Mutating an antibody Fv against cystatin-B

The binder covers a surface of ray-finned fish cystatin-B, a cysteine protease inhibitor, that runs from a turn rich in valine and alanine, across a leucine-proline-phenylalanine stretch, to a helix bearing charged side chains.

Target sequence: MAKVLSGGFTETMPATPEIRKICNEVKSQAEQKTNKKYVEFLALKYRSQVVAGTNYLIKVHAGGTSYLHLLVWRKLPFEGGNAVLTRVQEHHHKDDPLLPF

Starting Fv: VH: EVQLVQSGAEVKKPGASVKVSCKASGYNFKGFAIHWVRQAPGQGLEWIGGIIPLYDKTFYRRKFQGRVTMTADTSTSTVYMELSSLRSEDTAVYYCARASAPSQSGFAYWGQGTLVTVSS VL: DVQVTQSPSSLSASVGDRVTITCRSSQSVQDYYGTYYLSWYLHKPGKAPQLLIYEASNRESGVPDRFSGSGSGTDFTLTISSLQPEDFATYYCQQMGKGTVTFGQGTKVEIK

Every structure and every effect on binding described here comes from a computer model's assessment of the interface, not from measurement. Binder residues are marked HC (heavy chain) or LC (light chain), and unmarked residues belong to the target. Numbering is sequential along each chain, without an antibody scheme. Each variant is built on and compared with the baseline, the best design so far.

1. What happens with isoleucine in place of LC Gly97? Predicted binding is about the same, so the baseline stands. The glycine grazes Pro77 and Phe78, whereas isoleucine finds no lasting contact. A backbone hydrogen bond between LC Lys98 and Phe78 also disappears, apparently at little cost.

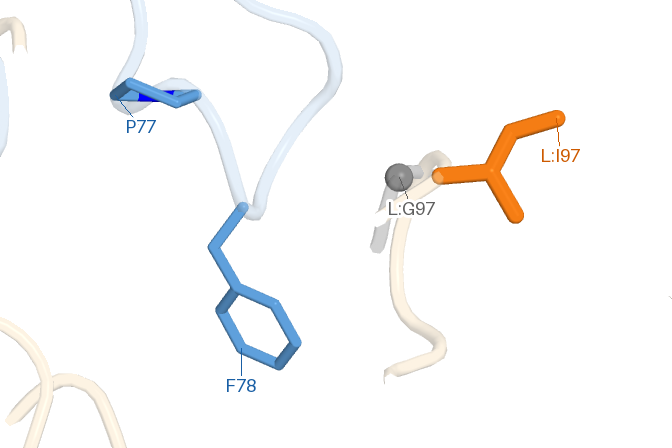
Isoleucine in place of LC Gly97 near Pro77 and Phe78, with the old residue gray, the new one orange and the target's residues blue. Here and below, any dashes link polar atoms that lie close in one sampled model; some don't hold up in repeat predictions, and the text doesn't count them.

2. How does a variant fare with valine in place of HC Ile52, phenylalanine in place of HC Tyr55 and leucine in place of LC Tyr33? The calculation strongly disfavors it. In the baseline, HC Ile52 meets Leu76 and Glu79, HC Tyr55 meets Ala52 and Trp73, and LC Tyr33 lies against Lys21, Ile22 and Arg74 while hydrogen-bonding to Glu25. All three side chains shrink, which may loosen the fit, but the variant cannot be placed reliably on the target.

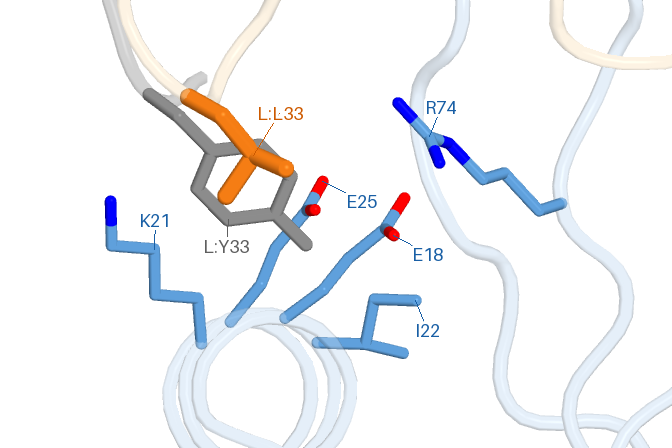
Leucine in place of LC Tyr33, with target Lys21, Ile22, Glu25 and Arg74.

3. What about glycine in place of HC Ser105 and tryptophan in place of LC Tyr33? This is a poorer predicted binder. The serine only brushes Pro77, while the tyrosine sits against the target's helix. Tryptophan might crowd that site, and glycine might loosen CDR-H3, but the modelled complex is too uncertain to tell.

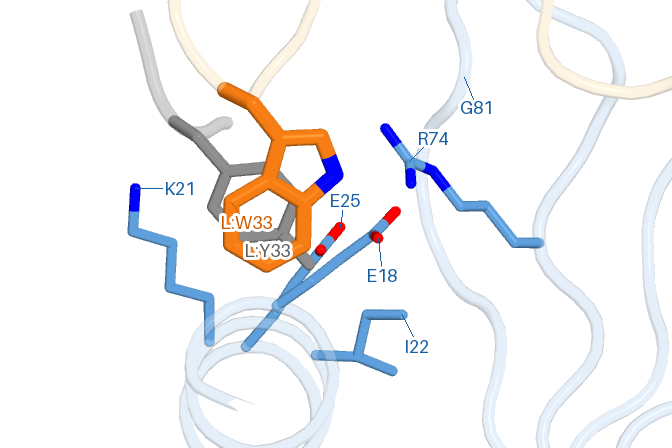
Tryptophan in place of LC Tyr33, with target Lys21, Ile22, Glu25 and Arg74.

4. What does aspartate in place of HC Ser103 do? Expected affinity hardly changes, and the mutation is not kept. A residue at the edge of Pro77 becomes a negative charge near Glu18. Like charges repel, but any penalty here seems small.

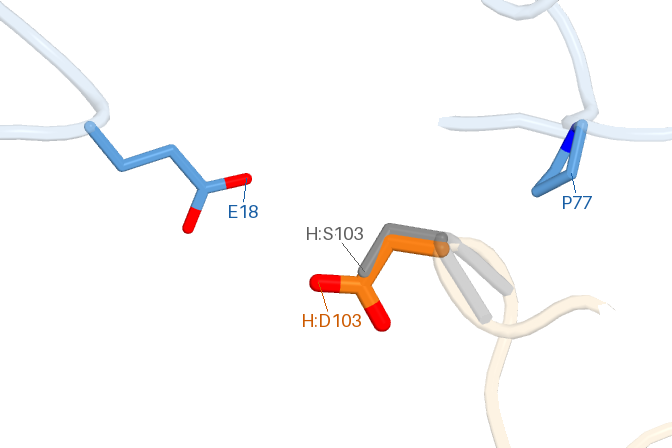
Aspartate in place of HC Ser103, with target Glu18 and Pro77.

5. What follows from asparagine in place of HC Gly31, proline in place of HC Gln104 and glycine in place of LC Thr100? The variant comes out ahead in the prediction and becomes the baseline. All three original residues make only glancing contacts. Now HC Asn31 rests on Val51 and forms a backbone hydrogen bond with Ala52, HC Pro104 covers Val50 and Gly53, and LC Gly100 remains marginal to Phe78. The binder shifts, bringing HC Phe32 onto Val50 and Val51 and moving HC Ile52 from Leu76 to Ala52. HC Leu54 leaves Ala52, and HC Lys57 loses its salt bridge to Glu79. Better coverage of the nonpolar turn plausibly outweighs these losses, though no single mutation can be credited.

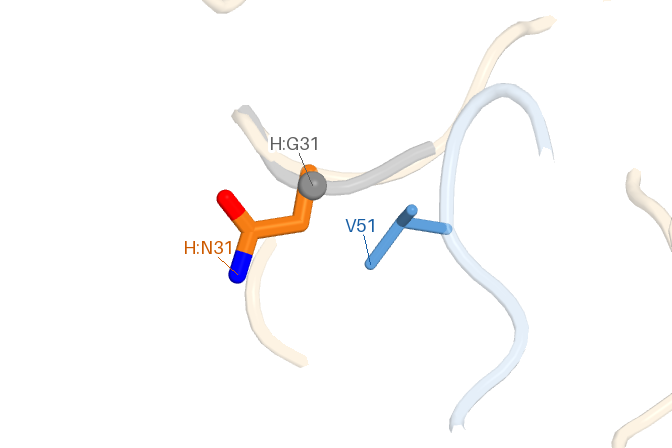
Asparagine in place of HC Gly31 beside target Val51, with the old binder superposed on the new pose.

6. How do leucine in place of HC Ala33 and phenylalanine in place of LC Tyr33 affect binding? Together they are expected to enhance affinity, and both are carried forward. The alanine scarcely reaches Ala52 and Leu76, whereas the longer leucine spans Ala52 and Phe78. Lacking the hydroxyl, LC Phe33 gives up hydrogen bonds to Glu25 and the Ala83 backbone, yet stays against Lys21, Ile22, Glu25 and Arg74 and settles onto Asn82 and Ala83. HC Pro104 gains Leu76, while HC His35, HC Ile52 and HC Tyr55 lose Phe78, Glu79 and Trp73, respectively. Close packing may matter more here than the hydrogen bonds.

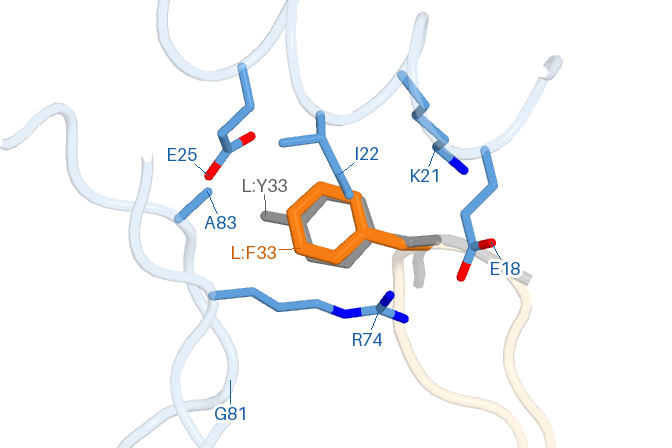
Phenylalanine in place of LC Tyr33, with target Lys21, Ile22, Glu25, Arg74 and Ala83.

7. What is the effect of tryptophan in place of HC Ile52, asparagine in place of HC Phe59 and leucine in place of HC Pro104? The variant falls far behind in the prediction. The isoleucine contacts Ala52, the phenylalanine Phe78 and Glu79, and the proline Val50, Gly53 and Leu76. Reshaping three packing sites may spoil the fit, but no dependable arrangement emerges to show how.

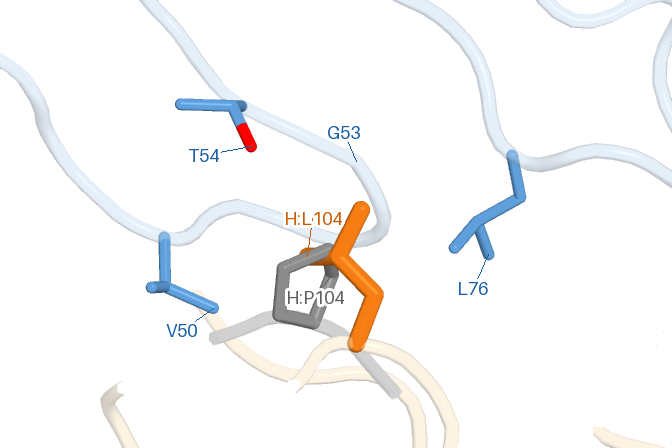
Leucine in place of HC Pro104, with target Val50, Gly53, Thr54 and Leu76.

8. What comes of isoleucine in place of HC Ala99, glutamine in place of LC Thr35 and leucine in place of LC Gly97? They are expected to reduce affinity sharply. The alanine skims Val50, the threonine hydrogen-bonds to Glu18 and Arg74, and the glycine shares a backbone hydrogen bond with Phe78. Each replacement is larger, so crowding is possible, although the new contacts cannot be modelled with confidence.

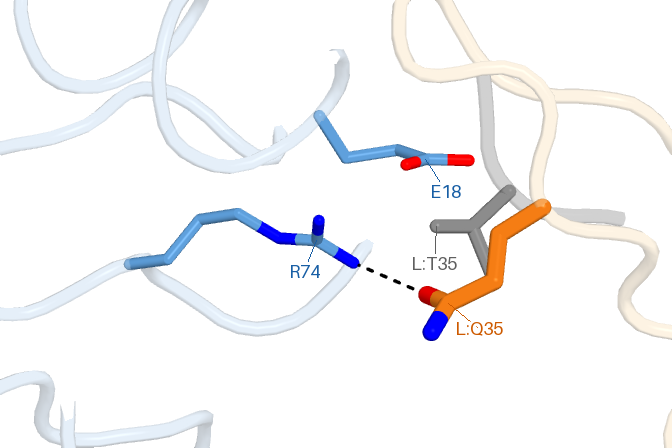
Glutamine in place of LC Thr35, with target Glu18 and Arg74.

9. How does histidine in place of HC Ser100 fare alongside tyrosine in place of LC Phe33? The pair is disfavored by the calculation. Histidine, like serine, only grazes Val50. Tyrosine recovers its hydrogen bonds to Glu25 and Ala83 but loses the packing against Asn82 and Ala83, and LC Tyr32 no longer rests on Lys21. The hydroxyl may cost more than it returns, though the histidine could also contribute.

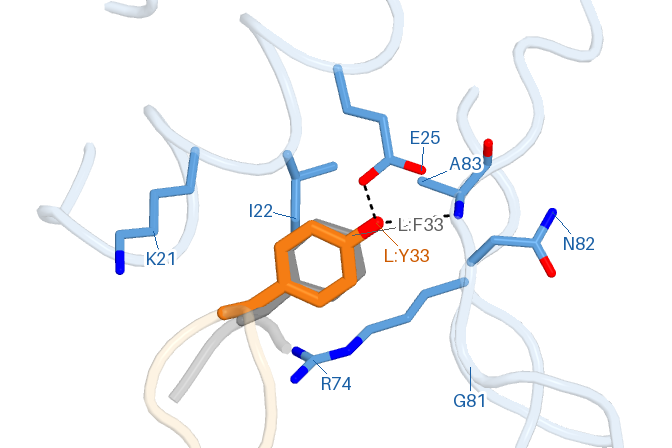
Tyrosine in place of LC Phe33, with target Glu25, Arg74, Asn82 and Ala83.

10. What does histidine in place of HC Pro102 give? A better predicted binder results, and it becomes the baseline. Proline lightly touches Val50; histidine adds equally faint contacts with Ala2 and Val4, and HC Tyr55 regains Trp73. The gain belongs to this one mutation, but these modest contacts do not fully explain it. Removing proline's backbone constraint may let CDR-H3 settle better.

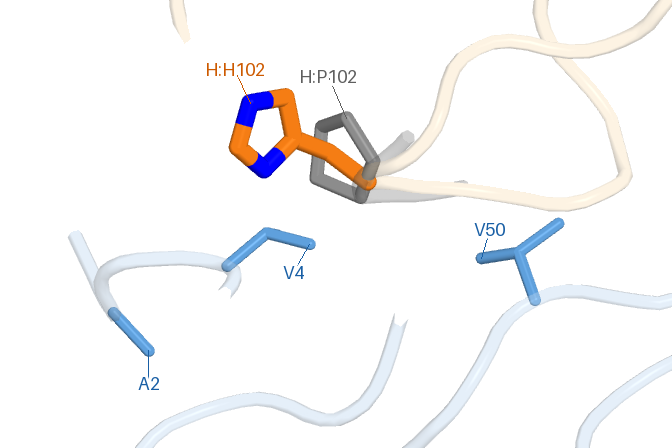
Histidine in place of HC Pro102, with target Ala2, Val4 and Val50.

11. What happens with valine in place of HC Pro104 and glutamate in place of LC Met96? The variant is strongly disfavored by the calculation. Valine keeps Gly53 and Leu76 but loses Val50, and glutamate keeps Pro77 and Phe78 but loses Leu76. HC Tyr55 leaves Trp73, while LC Ser61 picks up Met1. Besides the thinner packing, a carboxylate against nonpolar residues probably pays for shedding water without gaining a partner.

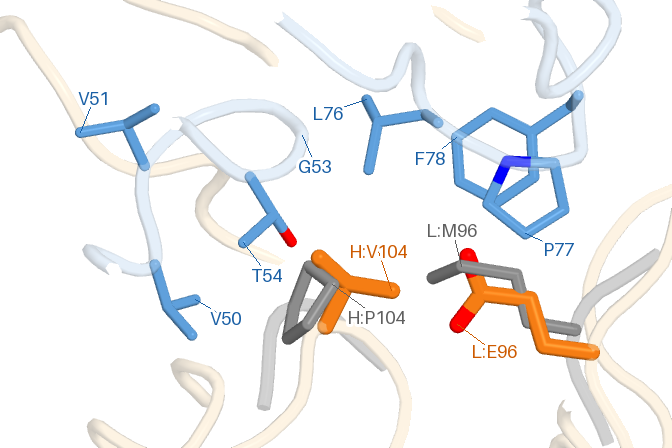
Valine in place of HC Pro104 and glutamate in place of LC Met96, with target Val50, Gly53, Leu76, Pro77 and Phe78.

12. What about arginine in place of HC His102, tyrosine in place of LC Phe33 and threonine in place of LC Gly100? This is a much poorer predicted binder. Arginine trades faint contacts for a hydrogen bond to the Ala2 backbone, tyrosine again exchanges packing for hydrogen bonds, and threonine stays at the fringe of Phe78. Meanwhile HC Phe32 loses Val51 and HC Pro104 loses Gly53. The added polar bonds apparently cannot offset poorer coverage of the turn.

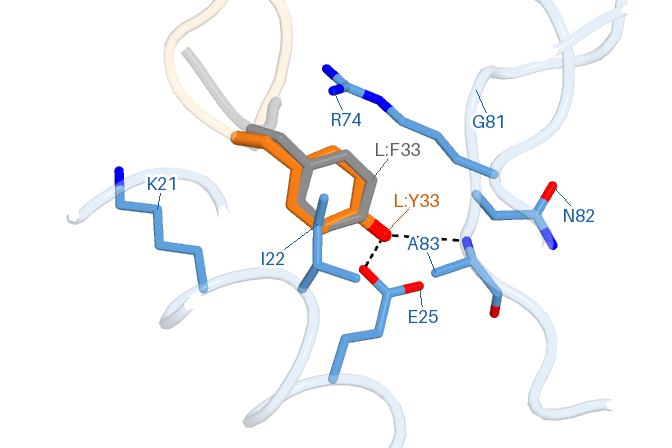
Tyrosine in place of LC Phe33, with target Lys21, Glu25, Asn82 and Ala83.

13. How does aspartate in place of LC Tyr32 compare? It comes out roughly level in the prediction, and tyrosine stays. The tyrosine leans on Lys21 and hydrogen-bonds to it through the backbone, whereas aspartate hardly reaches it. Those contacts may be dispensable, or attraction to the lysine's charge may compensate.

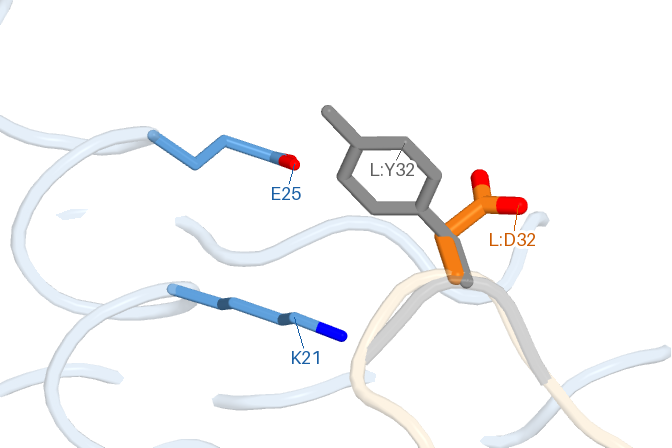
Aspartate in place of LC Tyr32, with target Lys21 and Glu25.

14. What do leucine in place of LC Phe33 and arginine in place of LC Gly100 do? They are expected to reduce affinity greatly. Leucine retains Lys21, Ile22 and Arg74 but misses Glu25, Asn82 and Ala83; arginine, like glycine, merely brushes Phe78. LC Tyr32 swaps its hydrogen bond from Lys21 to Glu25, LC Thr35 loses its bond to Glu18, and HC Pro104 leaves Leu76. Leucine may be too small to replace the flat ring, though its effect is not isolated.

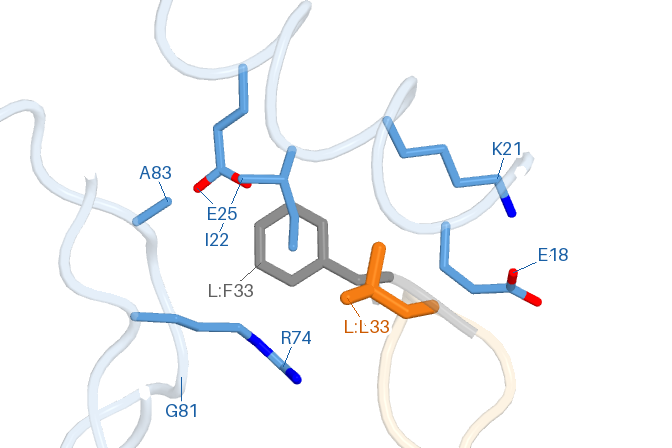
Leucine in place of LC Phe33, with target Lys21, Ile22, Glu25, Arg74 and Ala83.

15. What follows from proline in place of HC Phe32, arginine in place of HC Ser100 and histidine in place of HC Pro104? The prediction puts this variant far behind. Proline only skims Val50 and Val51, which phenylalanine covers, and arginine loses serine's faint touch on Val50. Histidine keeps Gly53 and Leu76 and hydrogen-bonds to Thr54 and the Gly53 backbone, but it too gives up Val50. Elsewhere, contacts form with Leu76 and Phe78, and HC Tyr55 leaves Trp73. Uncovering the two valines is a likely cost.

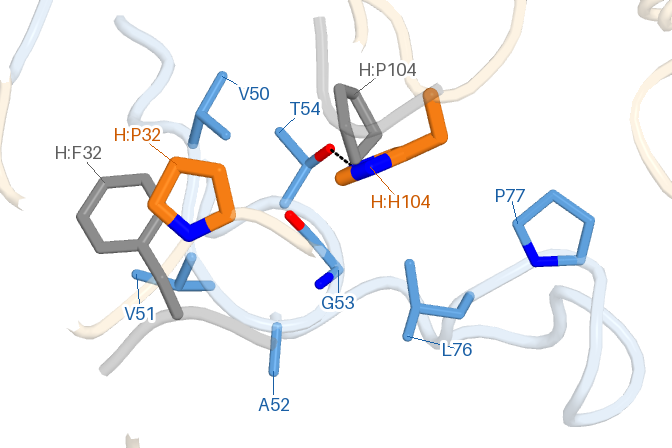
Histidine in place of HC Pro104 and proline in place of HC Phe32, with target Val50, Val51, Gly53, Thr54 and Leu76.

16. How does a variant with leucine in place of HC Pro104 and glutamate in place of LC Lys98 fare? The calculation heavily disfavors it. Leucine keeps Gly53 and Leu76 but trades Val50 for Pro77, while glutamate, like lysine, stays peripheral to Pro77 and Phe78. Other HC residues gain Leu76, Phe78 and Glu79, but HC Tyr55 again loses Trp73. Proline's compact shape may matter more than hydrophobicity alone, although the charge reversal could share the blame.

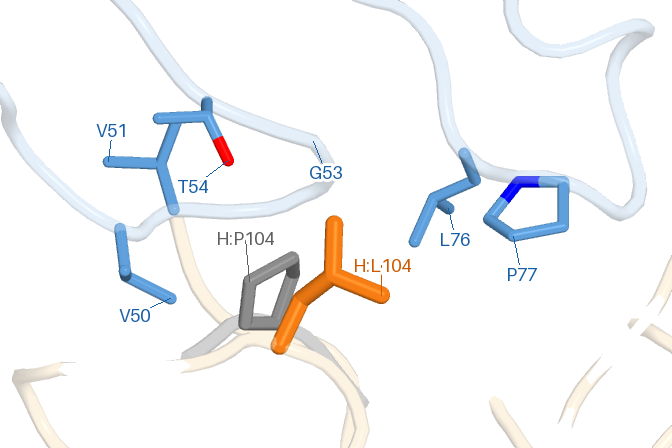
Leucine in place of HC Pro104, with target Val50, Gly53, Leu76 and Pro77.

17. What is the effect of isoleucine in place of HC Phe59 and aspartate in place of LC Met96? The result is a far poorer predicted binder. Isoleucine keeps Phe78 but loses Glu79. Methionine lies across Leu76, Pro77 and Phe78, whereas aspartate only grazes the last two. HC Leu33 also loses Phe78, HC Pro104 loses Leu76, and LC Tyr32 loses its bond to Lys21, though LC Phe33 gains Glu18. A short, charged side chain probably suits this hydrophobic stretch badly.

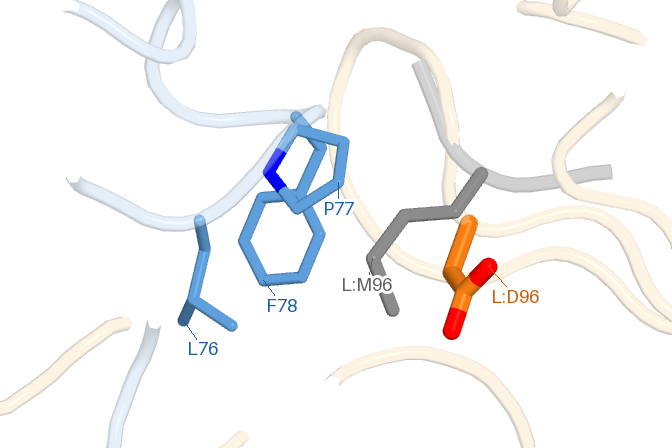
Aspartate in place of LC Met96, with target Leu76, Pro77 and Phe78.

The best design is variant 10, a far better predicted binder than the starting Fv. It carries HC Asn31, HC Leu33, HC His102, HC Pro104, LC Phe33 and LC Gly100.

Final Fv: VH: EVQLVQSGAEVKKPGASVKVSCKASGYNFKNFLIHWVRQAPGQGLEWIGGIIPLYDKTFYRRKFQGRVTMTADTSTSTVYMELSSLRSEDTAVYYCARASAHSPSGFAYWGQGTLVTVSS VL: DVQVTQSPSSLSASVGDRVTITCRSSQSVQDYFGTYYLSWYLHKPGKAPQLLIYEASNRESGVPDRFSGSGSGTDFTLTISSLQPEDFATYYCQQMGKGGVTFGQGTKVEIK

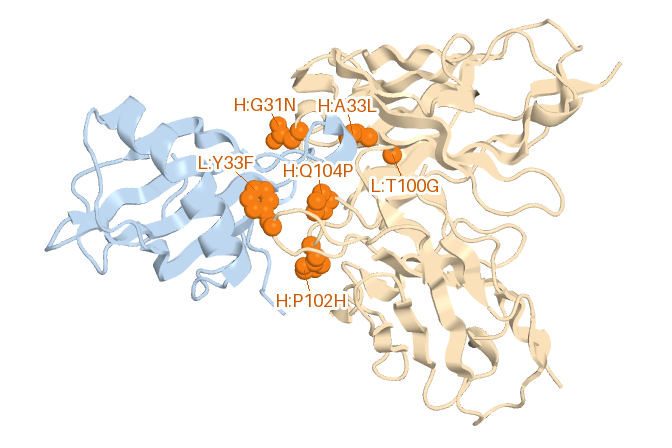
The whole final complex, with the target pale blue, the binder pale orange and the side chains that differ from the start as orange spheres.

The predictions favor close, largely nonpolar coverage of this target. At the turn from Val50 to Gly53, that means an aromatic HC Phe32, a compact HC Pro104 and a backbone hydrogen bond from HC Asn31, with HC His102 preferred to proline nearby. From Leu76 to Phe78, it means hydrophobic HC Leu33, HC Phe59 and LC Met96, plus a backbone bond from LC Gly97. Against the helix they favor the plain ring of LC Phe33, with polar partners for Arg74 in LC Asp31, LC Thr35 and LC Tyr37.

They disfavor variants that replace HC Pro104, put an acid in place of LC Met96, or exchange LC Phe33 for leucine or tyrosine, although each of these mutations is seen only alongside others. Across the interface, the predictions advise against giving up packing for extra hydrogen bonds.